The target is a bacterial protein containing a YdhG-like domain.

Target sequence: MRTLLIAPYFMAMEDDRKLTAPNESHESLFDSVRPAARQRLEAIQAIVEQRVTDAERCVSYGMPAFRKKKIFFYFASFKNHIGIYPPVTEPAALVNELGPYRGLKGNLIFPHGEPLPIDLIGRVADALARQYAQEANA

The site considered here brings together helices, strands and loops, with a mixture of aromatic, aliphatic and polar side chains. The binder is a nanobody, and numbering runs sequentially along each chain rather than following an antibody scheme. All structures and changes in binding described here are computed, not measured.

Starting design: ELQLVESGGGLVQAGGSLTVSCAASGFTSIFPFEGWSRQAPGKERELVAYIVLIGITYYEDTVKGRFTISRDNAKNTLYLQMNSLKPEDTAMYYCARKPLDYDSKLYWGQGTQVTVSG

Predicted structure:
């Protein structure tokens, strides 16, 4: 079933805005995870919307995401953790504070068994929103 | 600079199996999208399979049940296991991977030839 819904991703891959399949939503993707993980994804969704009030919900690569002009924030539940992407590279104080959560490739890892640092994640959303507005000019 | 190198192609009899690989080098990569396309002589390149970061896969109808896409994150390598090969699977197989970077485009390897005889 999902394989038929993912085919459009290949056809629209050069523009992130074109990567959202018509039948995928945050709600439908949240339906596919365990209830505890769903609650954590909903908390992340809420803090991003609170912090970046002009963000739009979208789906890209089968992941719930947010965009303004471009997608700036991806989040997804994995077996043992929630991942947040892309890597935060500025400001330096935030990057240092994120050290305990950074994976080897710079993505953020929040284990399911530990408290979710919602305020910190909100600040990540702010930073990524600012960073990716500048990258639109590159 | 991101570089993709396919390997594992070759000549195989109908009904046989091959695994093709796509190694990535040149920078740290998170790949929300990774896939395989193929191009037979005189034909357009066509999608074969892909996998996204959360593990969802897609397979073109003619390869479903015969081909399996997978990845090894530690080796930064994408695989396509091809079983029950048919002469119509003969093609140049290209990997395509898109790093998680807003301005990043789909990167392609050089291709690896798969030839199915008989």
């Amino acid at each position: 079933m999902r394989t038929l819904l993912i085919a459009p991703y290949f056809m629209a891959m050069e523009d992130d805005r074109k990567l959202t399949a018509p039948n995928e939503s945050h709600e439908s993707l949240f339906d596919s995870v365990r209830p505890a993980a769903r609650q954590r994804l909903e908390a992340i969704q809420a803090i991003v919307e609170q912090r970046v009030t002009d963000a739009e919900r979208c789906v890209s690569y089968g992941m719930p995401a947010f965009r303004k002009k471009k997608i700036f924030f991806y989040f997804a539940s994995f077996k043992n953790h929630i991942g947040i992407y892309p890597p935060v590279t500025e400001p330096a104080a935030l990057v240092n504070e994120l050290g305990p959560y950074r994976g080897l490739k710079g993505n953020l890892i929040f284990p399911h068994g530990e408290p979710l640092p919602i305020d910190l994640i909100g600040r990540v959303a702010d930073a990524l929103a600012r960073q990716y507005a500048q990258e639109a000019n590159a | 600079e991101l570089q993709l190198v396919e390997s594992g192609g070759g000549l195989v009899q109908a009904g046989g199996s091959l695994t093709v690989s796509c190694a990535a080098s040149g920078f740290t990569s998170i790949f929300p999208f990774e896939g395989w396309s193929r191009q037979a002589p005189g034909k357009e390149r066509e999608l074969v399979a892909y996998i996204v970061l959360i593990g969802i896969t897609y397979y073109e109808d003619t390869v479903k049940g015969r081909f399996t896409i997978s990845r090894d994150n530690a080796k930064n390598t994408l695989y396509l296991q091809m079983n029950s090969l048919k002469p119509e699977d003969t093609a140049m197989y290209y990997c395509a991977r898109k790093p998680l970077d807003y301005d990043s485009k789909l990167y392609w390897g050089q291709g690896t030839q798969v030839t199915v005889s008989g």

The starting design is the current lead at the outset. It has no reliable pose on the target, so its residues have no assignable contacts.

The first variant puts aromatic rings into the binder's CDR1 and CDR2 with S29W and I54Y. Predicted binding is weaker, and the edits are dropped. The variant cannot be placed reliably either, so no contacts explain the decline.

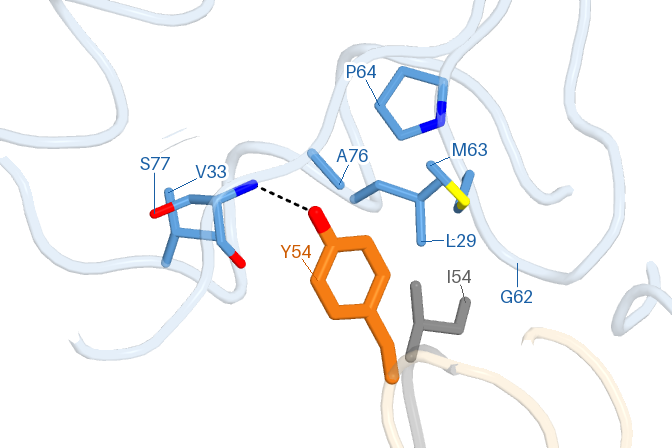
I54Y near target G62, M63, P64 and A76, with the old binder laid onto the new pose, the old side chain gray, the new one orange and target residues blue. The close-ups each come from a single predicted structure, whose polar contacts are dashed; the description keeps to bonds found in a majority of the models.

In CDR3, K98R exchanges one positive side chain for another, and Y102L replaces a ring with an aliphatic branch. Predicted binding is about the same, so the current lead stays. Contacts do emerge: R98 hydrogen-bonds to the backbone of target A12 and D15, and both lies against and hydrogen-bonds to target Y61. L102 meets target Q131, Y132 and E135. Plausible contacts alone evidently do not guarantee a gain.

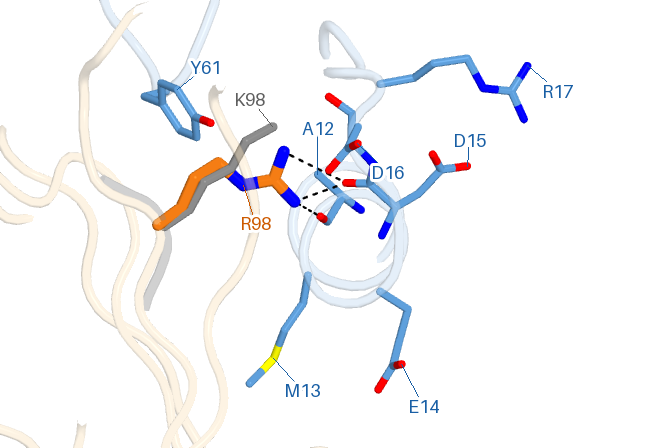
K98R with target A12, D15, D16 and Y61.

Y50F and T57F turn two hydroxyl-bearing CDR2 residues into phenylalanine. The variant is predicted to bind about as well as the current lead and is set aside. Its placement remains uncertain, with no sign that the more hydrophobic loop finds a partner.

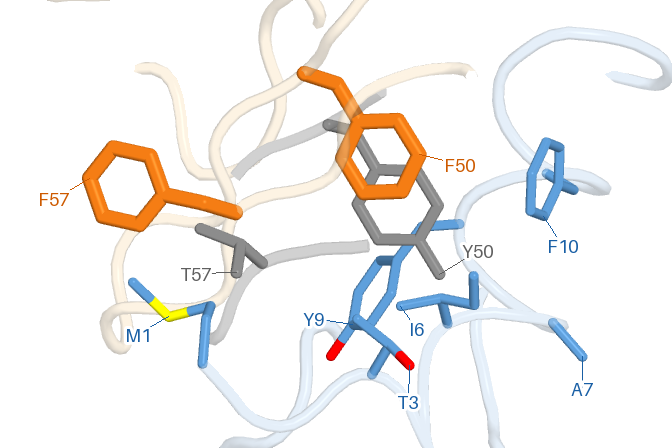
Y50F and T57F with target I6, A7, Y9 and F10.

The next variant combines F33L, which removes a ring from CDR1, with D101Y, which trades a negative charge for a ring in CDR3. Predicted binding is essentially unchanged, and neither edit is kept. L33 rests against target M13, L19 and Y61, reasonable company for leucine, while Y101 makes no lasting contact.

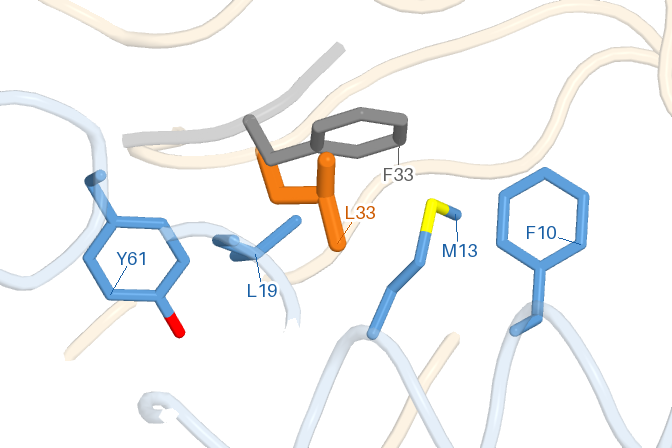
F33L with target F10, M13, L19 and Y61.

Y50V shrinks a CDR2 side chain, while D103Y replaces a CDR3 acid with tyrosine. This variant is predicted to bind worse and is discarded. Without a dependable pose, the loss cannot be traced to either position.

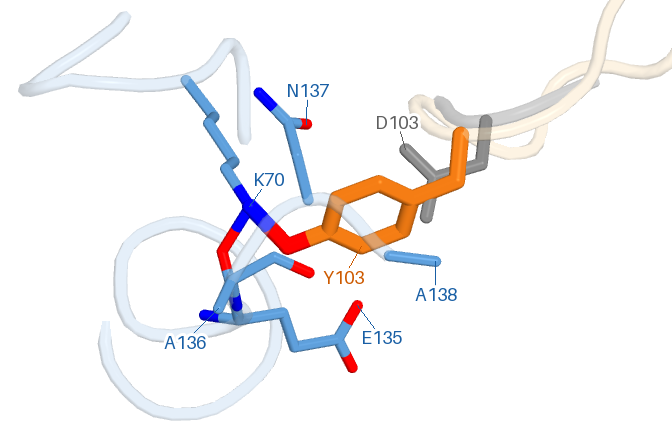
D103Y with target K70 and E135 through A138.

K98D reverses a charge in CDR3, and Y102S cuts a ring down to a small polar group. The pair weakens predicted binding and is not retained. An acid at binder position 98 might be unwelcome near target D15, where arginine sits in the earlier variant, but no trustworthy pose supports that guess.

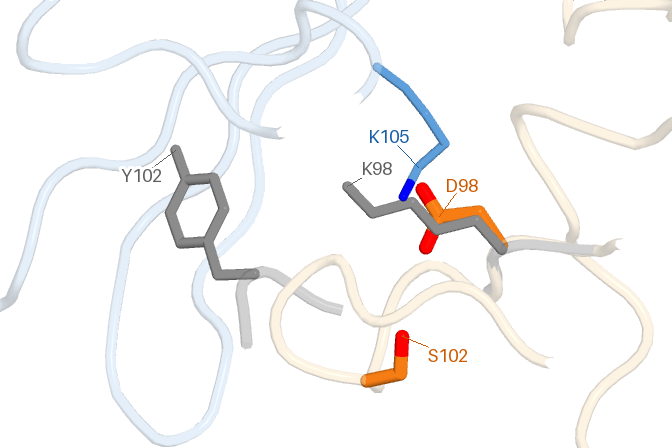
K98D and Y102S with target K105, the old binder laid onto the new pose.

P32Y replaces a rigid proline in CDR1 with tyrosine, alongside Y102T in CDR3. Predicted binding is weaker, leaving the starting design as the current lead. Losing proline could loosen the loop, though the complex is too uncertain to show a cause.

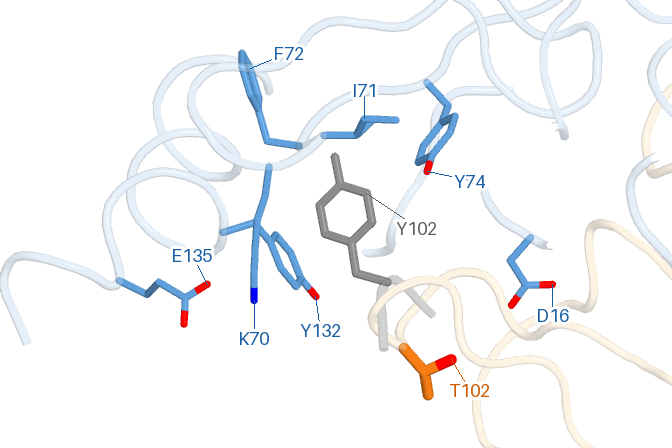
Y102T with target K70, I71, Y74 and Y132.

I30R in CDR1 and L53H in CDR2 make two aliphatic positions more polar. The result is predicted to bind worse, and both edits are dropped. These positions may need hydrophobic side chains, but there is again no settled pose to check this against.

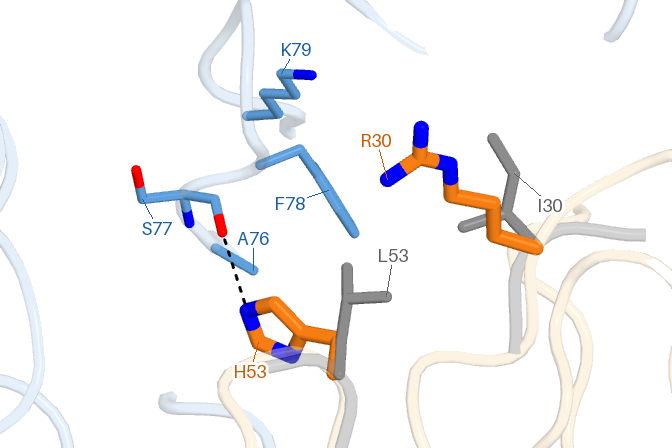
L53H and I30R with target A76, S77, F78 and K79, the old binder laid onto the new pose.

I30W places a large indole ring in CDR1, while Y102G removes a CDR3 side chain altogether. Predicted binding is far stronger, and this variant becomes the current lead, carrying both edits forward.

The binder now has a defined pose. W30 lies against target Y85, K105 and N107, and G102 only grazes target K70, I71, Y74 and Y132. A broad indole can cover both a tyrosine ring and the hydrocarbon stem of a lysine, so it plausibly anchors CDR1. Glycine may relieve crowding or let CDR3 bend more freely. Because the edits arrive together, neither can take sole credit.

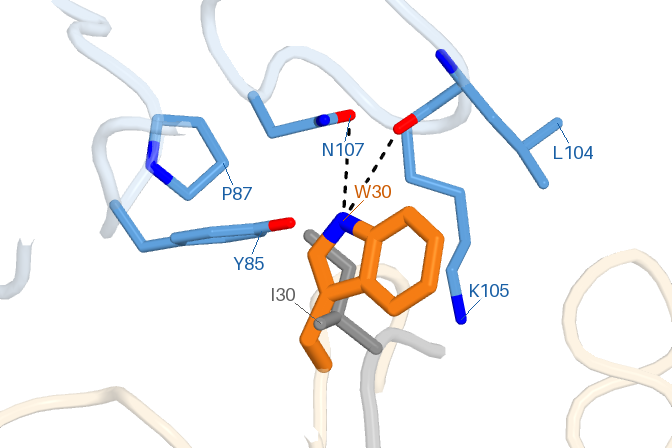
I30W with target Y85, P87, L104, K105 and N107.

On this background, K98R and L100I make conservative changes in CDR3. In the current lead, K98 forms a salt bridge with target D16 and leans on target Y61, while L100 touches target Y74 and Y85. The variant is predicted to bind better and takes over as the current lead.

R98 loses the salt bridge but keeps target Y61 and adds L19. I100 keeps both target tyrosines and also reaches P86. Elsewhere, binder Y58 gains contact with target A7. The likely reading is that broader packing outweighs the lost charge pair, which often contributes little when exposed to water. The share due to each edit is unknown.

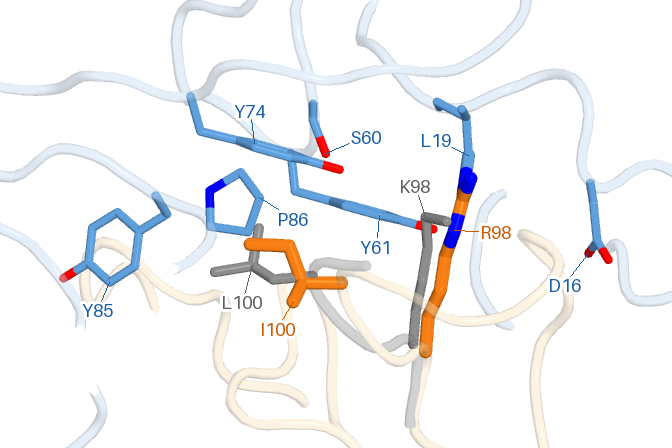
K98R and L100I with target D16, L19, Y61, Y74, Y85 and P86.

W30L and R98F take a ring out of CDR1 and put one into CDR3. In the current lead, W30 covers target Y85, P87, K105 and N107, and R98 lies along target L19 and Y61. Predicted binding is far weaker, so the current lead stands. The variant no longer has a reliable pose. Leucine probably cannot span the patch that tryptophan covers, and rigid phenylalanine may not follow arginine's flexible path, so either edit could be responsible.

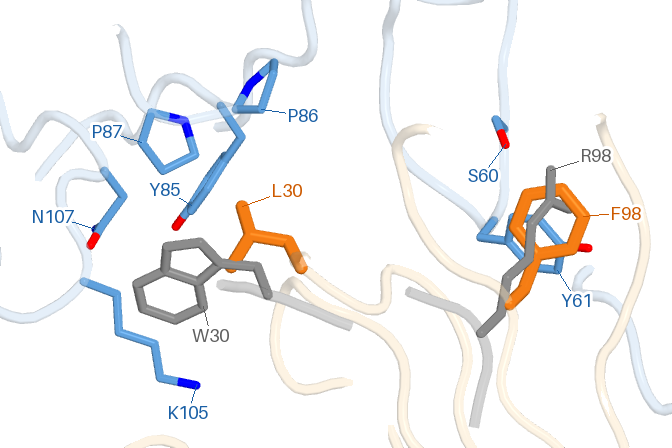
W30L and R98F with target Y61, Y85, P87, K105 and N107.

F33L is now paired with I54T. Binder F33 sits against target F10 and Y61, while I54 in CDR2 contacts target G62, M63 and F78. This combination is predicted to bind far worse and is rejected.

The binder shifts on the target. L33 keeps target Y61 but exchanges F10 for M13, and the smaller, more polar T54 retains only target F78. Binder S29 and N73 lose their backbone hydrogen bonds with target K105, and R98 leaves target L19. A new hydrogen bond from W30 to target N107 apparently does not compensate. Trimming these hydrophobic side chains seems to disturb contacts well beyond the edited positions.

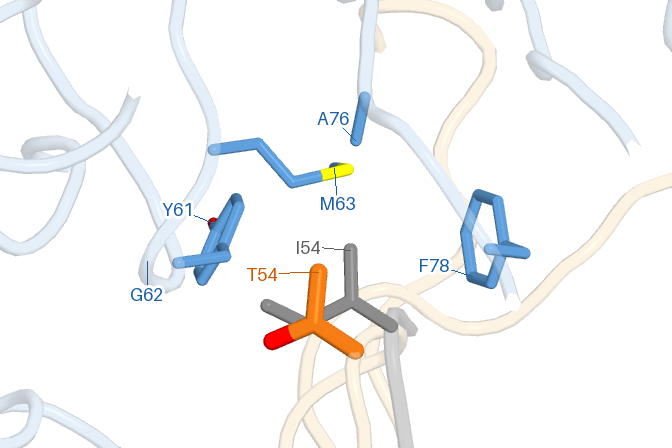
I54T with target Y61, G62, M63, A76 and F78.

S29F and F33L both fall in CDR1, where S29 makes a backbone hydrogen bond with target K105 and F33 meets target F10 and Y61. Predicted binding is much weaker, and neither edit is carried forward.

F29 preserves the backbone bond, but the pose moves again. L33 lies against target A12, M13 and Y61, away from F10, and R98 loses target L19. The repeated pattern suggests that the F33 ring helps hold this orientation, although F33L is never tested alone. Its earlier neutral showing alongside D101Y is compatible with that, since the starting design has no defined pose to lose.

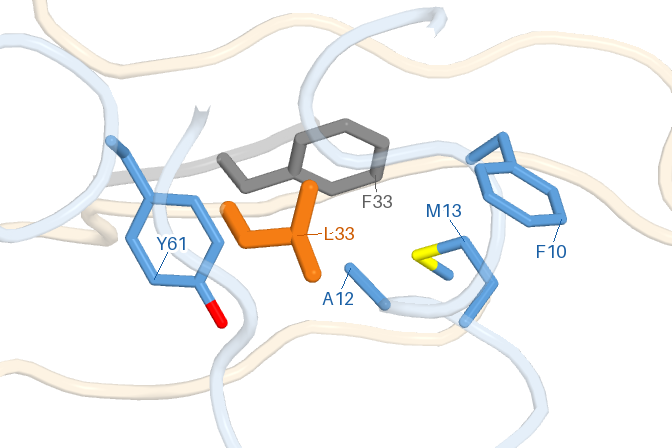
F33L with target F10, A12, M13 and Y61.

S29Y and L53W enlarge side chains in CDR1 and CDR2. S29 has its backbone bond with target K105, and L53 nestles against target M63 and Y85. The variant is predicted to bind far worse, and the current lead is kept. No dependable pose remains. Tryptophan may be too bulky for the space leucine occupies, though the ring at binder position 29 could also interfere.

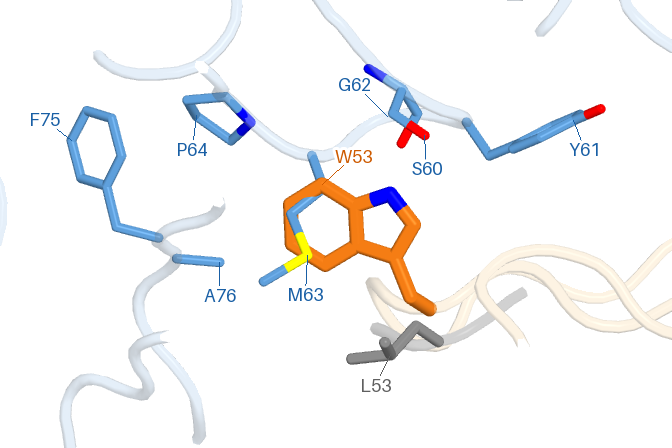
L53W with target Y61, G62, M63 and P64, the variant laid onto the earlier design's pose.

W30V shrinks the residue covering target Y85, P87, K105 and N107, while I100L restores leucine where isoleucine touches target Y74, Y85 and P86. Predicted binding weakens sharply, and the edits are dropped. The binder can no longer be placed with confidence. Since L100 supports a defined pose in an earlier design, losing tryptophan is the likelier cause, in keeping with the W30L variant.

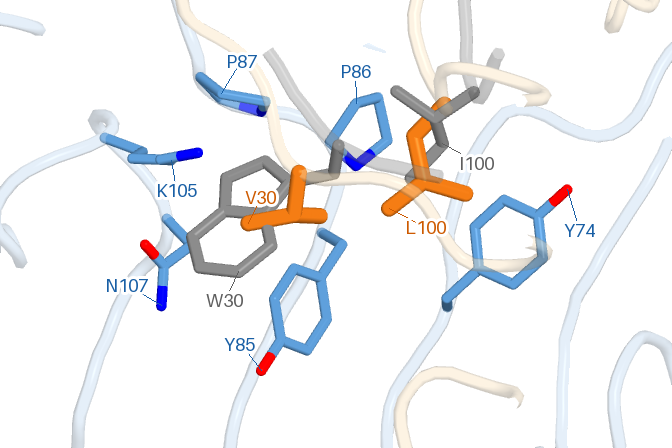
W30V and I100L with target Y74, Y85, P86, P87, K105 and N107.

The best design overall carries I30W, K98R, L100I and Y102G. It is predicted to bind far better than the starting design, with moderate confidence in its modelled interface.

Final design: ELQLVESGGGLVQAGGSLTVSCAASGFTSWFPFEGWSRQAPGKERELVAYIVLIGITYYEDTVKGRFTISRDNAKNTLYLQMNSLKPEDTAMYYCARRPIDGDSKLYWGQGTQVTVSG

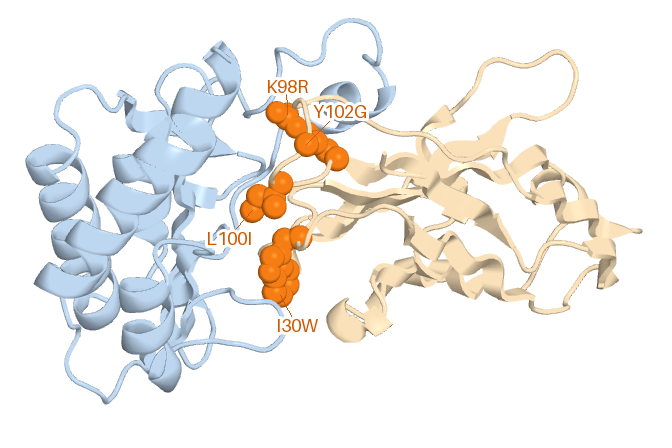
The whole final complex, with the target pale blue, the binder pale orange and side chains that differ from the start as orange spheres.

The predictions favor a binder that covers this target's aromatic and aliphatic surface with closely fitted side chains. In CDR1, that means tryptophan at position 30 against target Y85, P87, K105 and N107, and phenylalanine at 33 against target F10 and Y61. In CDR2, medium-sized aliphatic residues at 53 and 54 suit the area around target M63. In CDR3, the favored combination is arginine at 98 along target L19 and Y61, isoleucine at 100 against target Y74, Y85 and P86, and glycine at 102.

The modelled framework contributes too, although no edit tests it. Binder L47 and W108 meet target F10, while binder N73 and N76 join CDR1's S29 in hydrogen bonding to target K105.

The predictions disfavor variants with an aliphatic or charged residue at binder position 30, aspartate or phenylalanine at 98, a ring at 29, bulkier or more polar residues at 53 and 54, or leucine at 33 once the pose is established. Every variant changes two positions, so each of these preferences is an inference from paired edits.